User: The target is an FKBP-type peptidyl-prolyl cis-trans isomerase from Pseudoalteromonas.

Target sequence: MVINQRIMLADGSVIADSYKAGMPEVFALAEAIEGLREGILLMTVGSRYEFVIPPELAWGRKGNGGKIGANAVLHFDVRLIRLA

Starting nanobody, numbered sequentially along the chain: QVQLVESGGGSVQAGGSLRLSCAASGSTSSIYAVGWFRQAPGKEREGVAALLRSKRILYYADSVKGRFTVSLDNAKNTVYLQMNSLKPEDTALYYCAAVLRRPRDLFSPENYNYWGQGTQVTVSA

Backbone model:
């Protein structure tokens, strides 16, 4: 699939932003965190939604070992460009 | 069978806030998602926000992000739409709707099985 996305923590901190980079992201849907996969499956191509994803459907209690800490709620701004 | 009743509509000035409620009754454990839709005069019904009941994922249309918040009170089987920073273009009849299985598109009204009767929101300049 091909998307633009901006990923933020609940406090507004930006973790990643493909809109700003000008370079849509390409990845297999199976490799996405569960919350992002669920959200994208409910979109039509060309649409843009904000998802608020609980930690149980993201990186849970462990976080990702980087900028995403334990029990983080994530805000995704996603534009679905192509299903691949 | 699911019944939905909206409340909390009213008139406010631009910049104001309102909180809408969608009380669900009946077979509420069967609900996959609750969506908020609105219809302004002369326009098609459009999705503004939604919640997946079990997974608790919240969805917002671009036009309302940062201003509207959806929440669920599971004990009361009630979904809320908190509307802040209201604009005259938010004036519409607001509906809650429920779908019992995963739809192809969360904000397409034709995918929803159950509808409330609507509550009017009017935002004056």

Advisor: All structures and outcomes here are computed predictions, and none has been confirmed by experiment.

User: The binder's Tyr59, in CDR2, rests against target Gly39, Leu42 and Phe51. Is the Tyr59 to Leu mutant predicted to bind worse?

Advisor: No, better, and it becomes the template for further edits. Leu59 keeps only the contact with target Phe51. Lost contacts do not explain a gain, but this nonpolar patch may accommodate tyrosine's hydroxyl poorly.

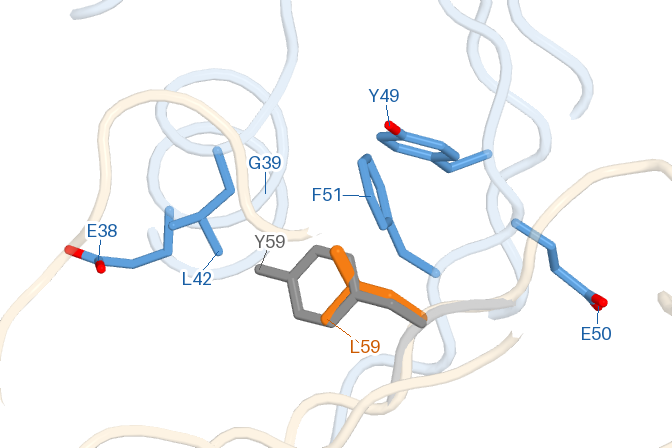
Tyr59 to Leu, with the old side chain gray, the new one orange, and target residues including Gly39, Leu42 and Phe51 blue. In every panel, a dashed line is a polar contact in that particular model; the description keeps to bonds found in a majority of the models.

User: In CDR3, Arg102 lies against target Leu42. What does Arg102 to Tyr do to predicted affinity?

Advisor: It lowers it sharply, so the template stays. No reliable bound structure emerges, and I can only infer that a bulky ring fits badly here.

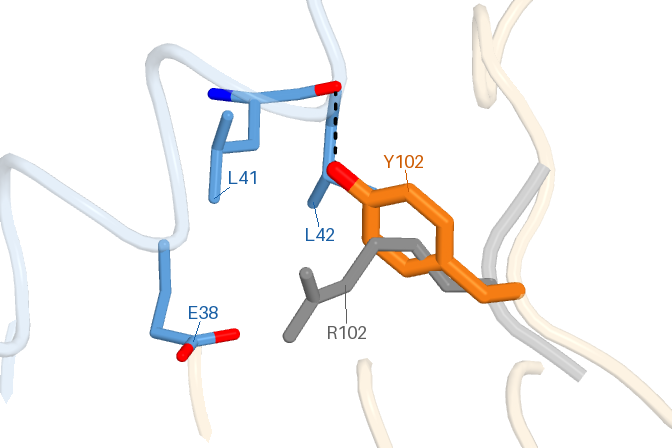
Arg102 to Tyr, with target Glu38, Leu41 and Leu42.

User: CDR3's Arg104 grazes target Leu41, Leu42 and Met43. My colleague expects Arg104 to Glu to weaken binding. Do you agree?

Advisor: No, predicted binding is comparable, and the template is unchanged. Glutamate skims the same residues, perhaps too lightly for its charge to matter.

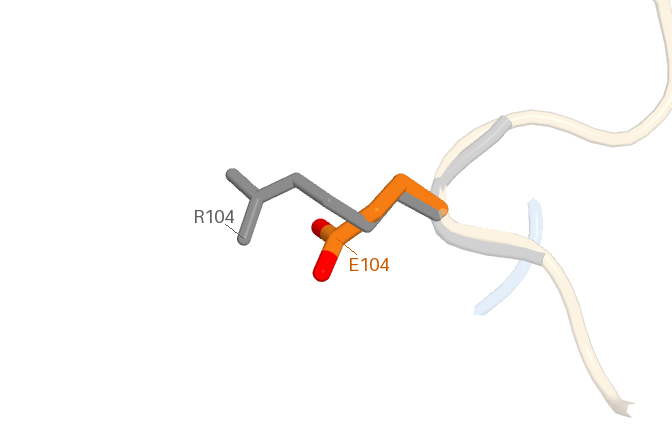
Arg104 to Glu, with no target residue close enough to draw.

User: CDR3's Asn113 has no stable target contact. Does Asn113 to Asp retain, exceed or fall short of the template's predicted binding?

Advisor: It retains it, and the edit is not kept. Aspartate also makes no lasting contact, which probably explains why.

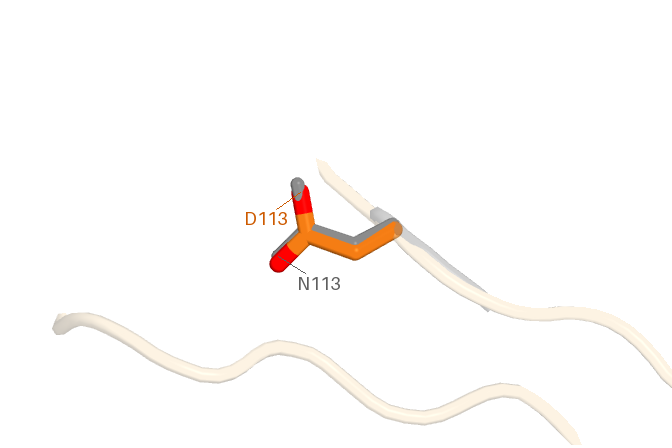
Asn113 to Asp, with no target residue in drawing range.

User: Binder Arg56 forms a salt bridge with target Glu56, while binder Leu106 touches target Leu42 and shares a backbone hydrogen bond with it. Will Arg56 to Tyr with Leu106 to Phe bind worse?

Advisor: Yes, far worse in the prediction, and both edits are dropped. The binder cannot be placed with confidence. The lost charge or crowding at position 106 could be responsible.

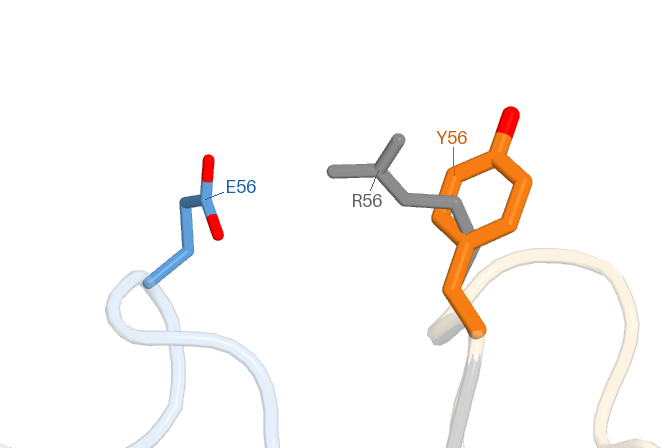
Arg56 to Tyr, with target Glu56.

User: Binder Leu59 contacts target Phe51, and binder Arg104 brushes target Leu41 through Met43. What do Leu59 to Phe and Arg104 to Glu together do to affinity?

Advisor: They raise predicted affinity, making this the template. Phe59 reaches target Gly39, Leu42 and Phe51, while Glu104 adds a faint touch on target Thr44. Binder Lys55 gains a salt bridge to target Glu38 and binder Asp105 a hydrogen bond to target Thr44, although binder Arg56 loses its bridge. Since Glu104 alone is neutral, the likely driver is phenylalanine, which covers the patch without a hydroxyl.

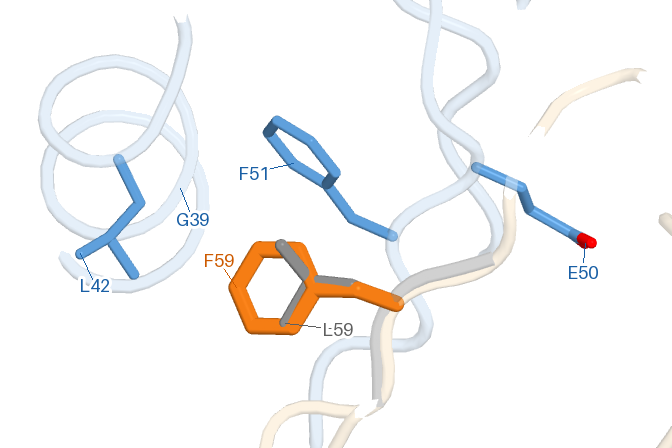
Leu59 to Phe, with target Gly39, Leu42, Glu50 and Phe51.

User: Binder Leu58 meets target Val52 through packing and a backbone hydrogen bond, and binder Pro103 sits on target Leu42. Does Leu58 to Trp with Pro103 to Ile bind more poorly, as my colleague thinks?

Advisor: Yes, predicted binding is much weaker, and the template stands. There is no trustworthy structure to inspect. Tryptophan may be too large, or CDR3 may need proline's rigidity.

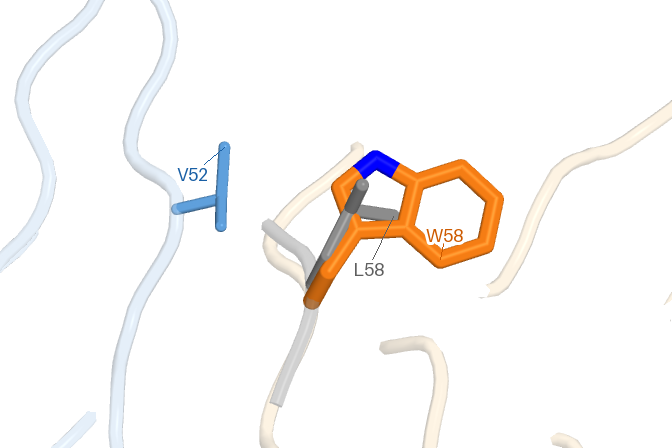
Leu58 to Trp, with target Val52.

User: Ala33 in CDR1 makes no consistent contact, and binder Arg102 leans on target Leu42. How does Ala33 to Ile with Arg102 to Pro compare with the template?

Advisor: It exceeds the template's predicted binding and replaces it. Ile33 now presses on target Leu42, which Pro102 only grazes and binder Leu52 no longer packs against. Binder Asp105 gains a hydrogen bond to the backbone of target Thr44, and binder Leu106 reaches target Tyr49. New nonpolar packing and a stiffer loop may both contribute.

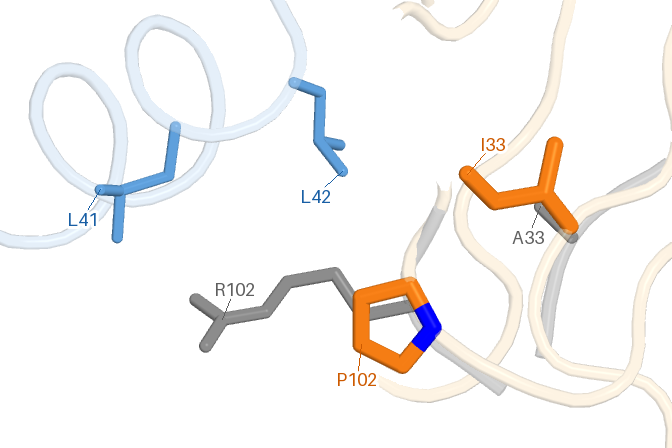
Arg102 to Pro and Ala33 to Ile, with target Leu41 and Leu42.

User: Binder Ser29 and Glu110 both lack steady contacts. Is Ser29 to Arg with Glu110 to Lys expected to bind worse?

Advisor: No, about equally, so neither is kept. Both new side chains stay uninvolved, and a salt bridge appearing between binder Asp62 and target Arg48 brings no evident benefit.

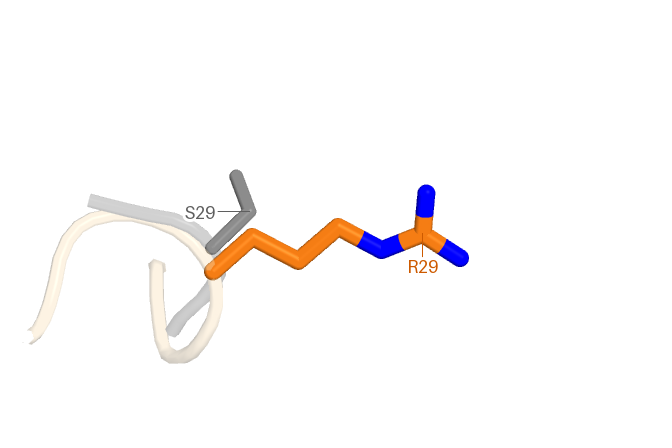
Ser29 to Arg, with no target residue near enough to show.

User: Binder Lys55 bridges to target Glu34 and lies on target Leu57. Binder Asp105 packs against and hydrogen bonds to target Thr44 and Tyr49. What do Lys55 to Thr and Asp105 to Ile do to predicted affinity?

Advisor: They lower it greatly and are discarded. Thr55 still touches target Leu57 and Ile105 target Thr44, but their polar links vanish. Binder Ile33, Ile57 and Phe59 also lose packing, although binder Asp62 pairs with target Arg48. The missing polar links are a plausible cause, with each edit's share unknown.

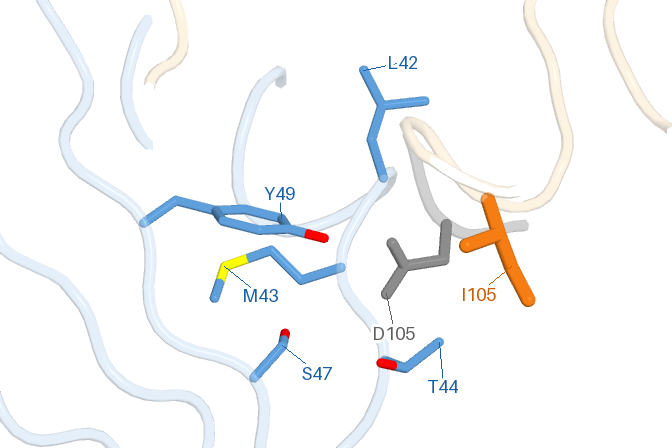
Asp105 to Ile, with target residues including Thr44, Ser47 and Tyr49.

User: Binder Leu58 holds target Val52 by side chain and backbone. My colleague suspects Leu58 to Ala weakens binding. Is that the prediction?

Advisor: Yes, so leucine stays. Alanine preserves the backbone hydrogen bond but loses the packing, suggesting that the side chain contributes in its own right.

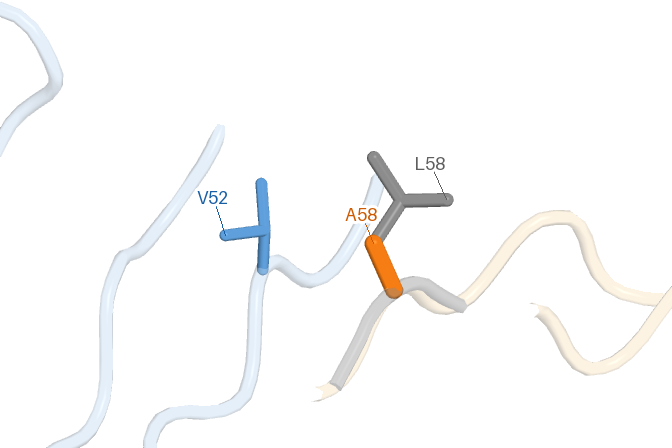
Leu58 to Ala, with target Val52.

User: Binder Pro102 just brushes target Leu42. Does Pro102 to Val match, exceed or fall short of the template's predicted binding?

Advisor: It falls short, and proline stays. Valine makes the same faint contact, so proline's advantage may lie in shaping the loop.

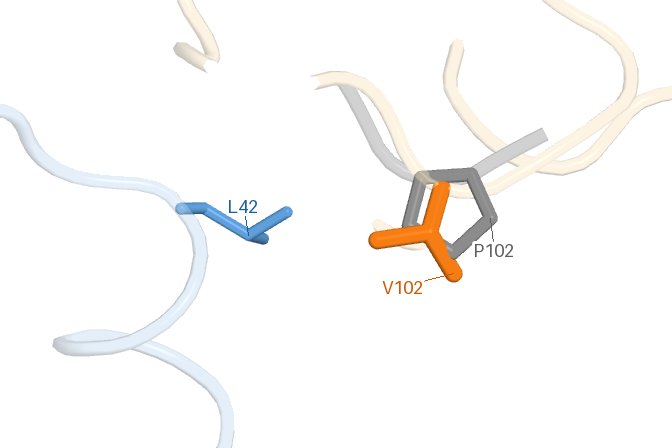
Pro102 to Val, with target Leu42.

User: Binder Ile33 touches target Leu42, and binder Lys55 engages target Glu34 and Leu57. Is Ile33 to Thr with Lys55 to Ile going to bind worse?

Advisor: Yes, much worse as modelled, so the template holds. Thr33 loses its contact, and Ile55 lies on target Glu38 and Leu57 without a salt bridge. Binder Leu52 regains target Leu42, but binder Ile57, Phe59 and Leu106 each lose some packing. Both the lost charge pair and the looser nonpolar fit could matter.

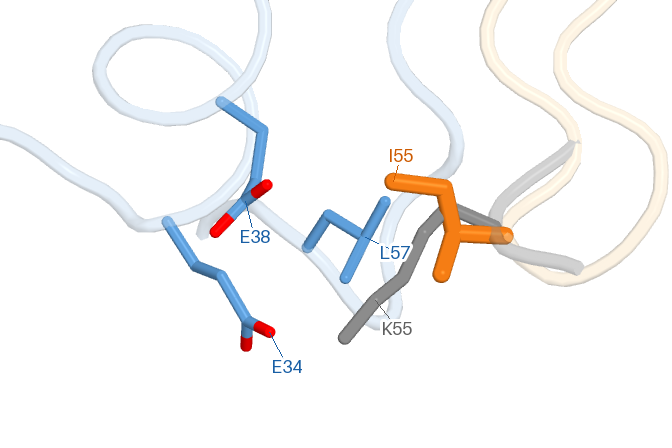
Lys55 to Ile, with target Glu34, Glu38 and Leu57.

User: Binder Phe59 covers target Gly39, Leu42 and Phe51, and binder Glu104 rests on target Thr44. How do Phe59 to Tyr and Glu104 to Arg affect predicted affinity?

Advisor: It drops steeply, and neither is kept. Tyr59 covers the same patch, but Arg104 only skims target Leu41 through Met43. Binder Asp105 loses its hydrogen bonds to target Thr44, and binder Ile57 leaves target Gly35. The hydroxyl, the arginine or both may shift how the binder sits.

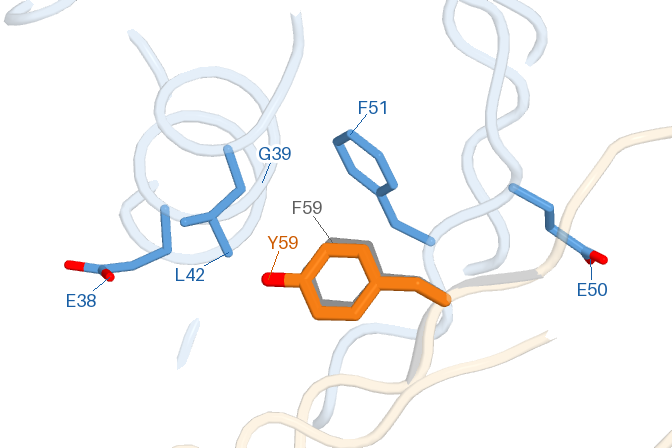
Phe59 to Tyr, with target residues including Gly39, Leu42 and Phe51.

User: Binder Arg56 now grazes target Val52 and Pro54, while binder Leu58 grips that valine. My colleague expects weaker binding from Arg56 to Phe with Leu58 to Phe. What is your view?

Advisor: Predicted binding is comparable, and the template remains. The contacts persist, backbone bond included, so phenylalanine seems an adequate substitute at both positions.

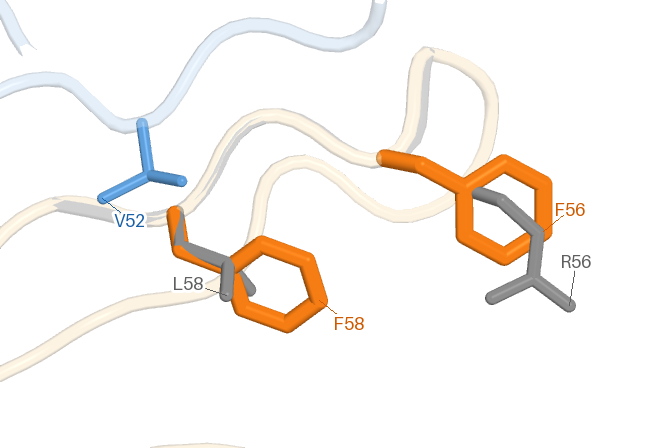
Leu58 to Phe and Arg56 to Phe, with target Val52.

User: Binder Leu106 and Phe107 both touch target Tyr49, and Leu106 also packs and backbone bonds with target Leu42. Where does Leu106 to Ile with Phe107 to Leu stand against the template?

Advisor: It retains the predicted binding without being adopted. All those contacts survive, suggesting some freedom in the shape of these nonpolar side chains.

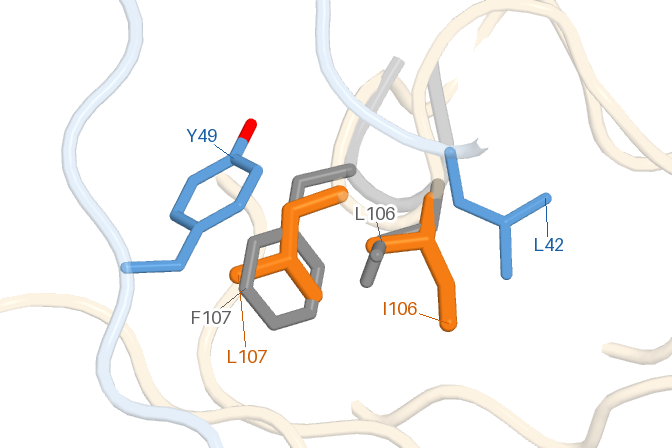
Leu106 to Ile and Phe107 to Leu, with target Leu42 and Tyr49.

User: Binder Phe59 sits on target Gly39, Leu42 and Phe51, and binder Pro102 lightly touches that leucine. Is Phe59 to Tyr with Pro102 to Arg predicted to bind worse?

Advisor: Yes, far worse, so both are dropped. Tyr59 keeps the patch, Arg102 lies on target Leu42 and bridges to target Glu38, and binder Asp62 pairs with target Arg48. Yet binder Asp105 again loses its bonds to target Thr44, and binder Ile57 its contact with target Gly35. These losses accompany both returns to tyrosine, which casts suspicion on the hydroxyl, though removing proline may also hurt.

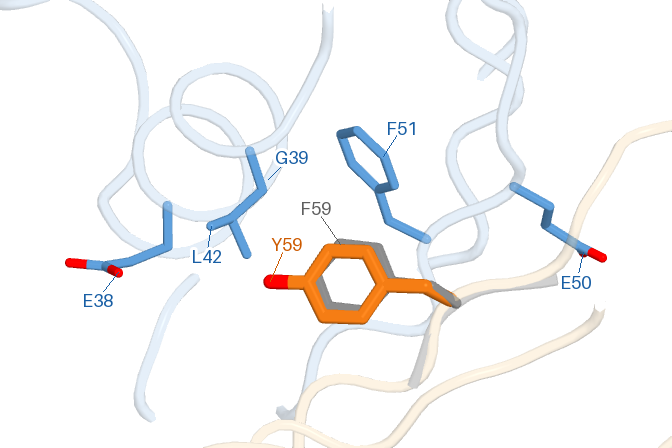
Phe59 to Tyr, with target Glu38, Gly39, Leu42, Glu50 and Phe51.

User: Binder Glu110 has no regular partner on the target. What does Glu110 to Lys alone do?

Advisor: Nothing meaningful: predicted affinity holds steady, and the template stays. Lysine finds no partner either, probably leaving the charge unimportant.

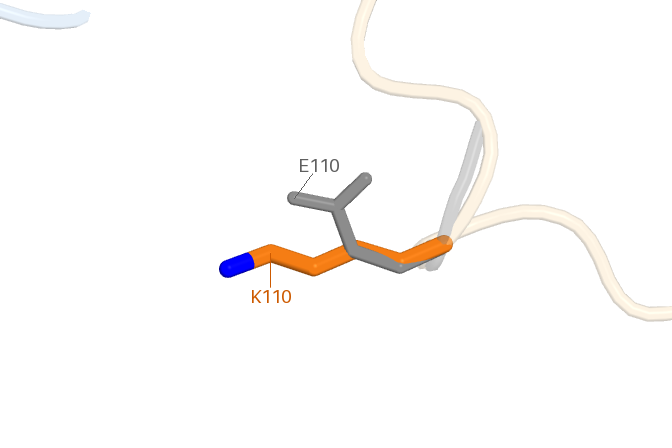
Glu110 to Lys, with no target residue close enough to appear.

User: Binder Glu104 contacts target Thr44, and binder Phe107 target Tyr49. Is my colleague correct to expect poorer binding from Glu104 to Thr with Phe107 to Tyr?

Advisor: Yes, predicted binding is far poorer, and the edits are not kept. Tyr107 stays on target Tyr49, but Thr104 only grazes target Leu42 through Thr44, and binder Asp105 loses its hydrogen bonds to target Thr44. Either edit might displace the loop.

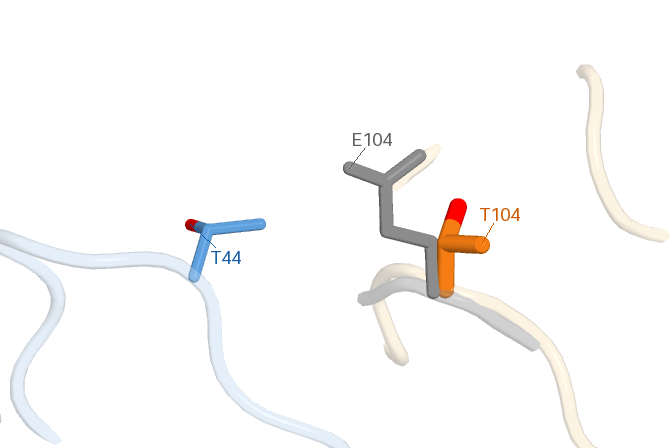
Glu104 to Thr, with target Thr44.

User: Which design is best overall?

Advisor: The template carrying Ala33 to Ile, Tyr59 to Phe, Arg102 to Pro and Arg104 to Glu. It is predicted to bind far better than the start, with a confidently modelled interface.

Final sequence: QVQLVESGGGSVQAGGSLRLSCAASGSTSSIYIVGWFRQAPGKEREGVAALLRSKRILFYADSVKGRFTVSLDNAKNTVYLQMNSLKPEDTALYYCAAVLRPPEDLFSPENYNYWGQGTQVTVSA

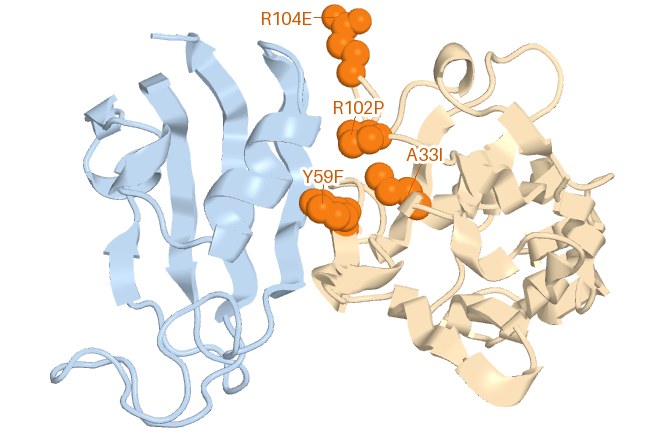
The final complex, with the target pale blue, the binder pale orange, and side chains that differ from the start as orange spheres.

User: What does this target want from a binder?

Advisor: The predictions favor nonpolar cover around target Leu42, supplied by binder Ile33, Phe59, Pro103 and Leu106, with Pro102 probably shaping CDR3. Binder Leu58 and Tyr60 form backbone hydrogen bonds with the target strand at Val52 and Glu50. Leucine or phenylalanine serves at binder positions 58 and 107, and leucine or isoleucine at 106, the latter two positions covering target Tyr49.

The favored polar links are binder Lys55 to target Glu34, and binder Asp105 to target Thr44 and Tyr49, with binder Glu104 alongside. Binder Ile57 on the target helix and binder Lys65 paired with target Asp77 also appear, though no edit tests them.

The predictions argue against tyrosine at binder position 59, alanine at 58, and tyrosine or valine at 102. Replacing Lys55 or Asp105 also looks risky, on evidence from paired edits only. Changing charges away from the interface brings no predicted gain.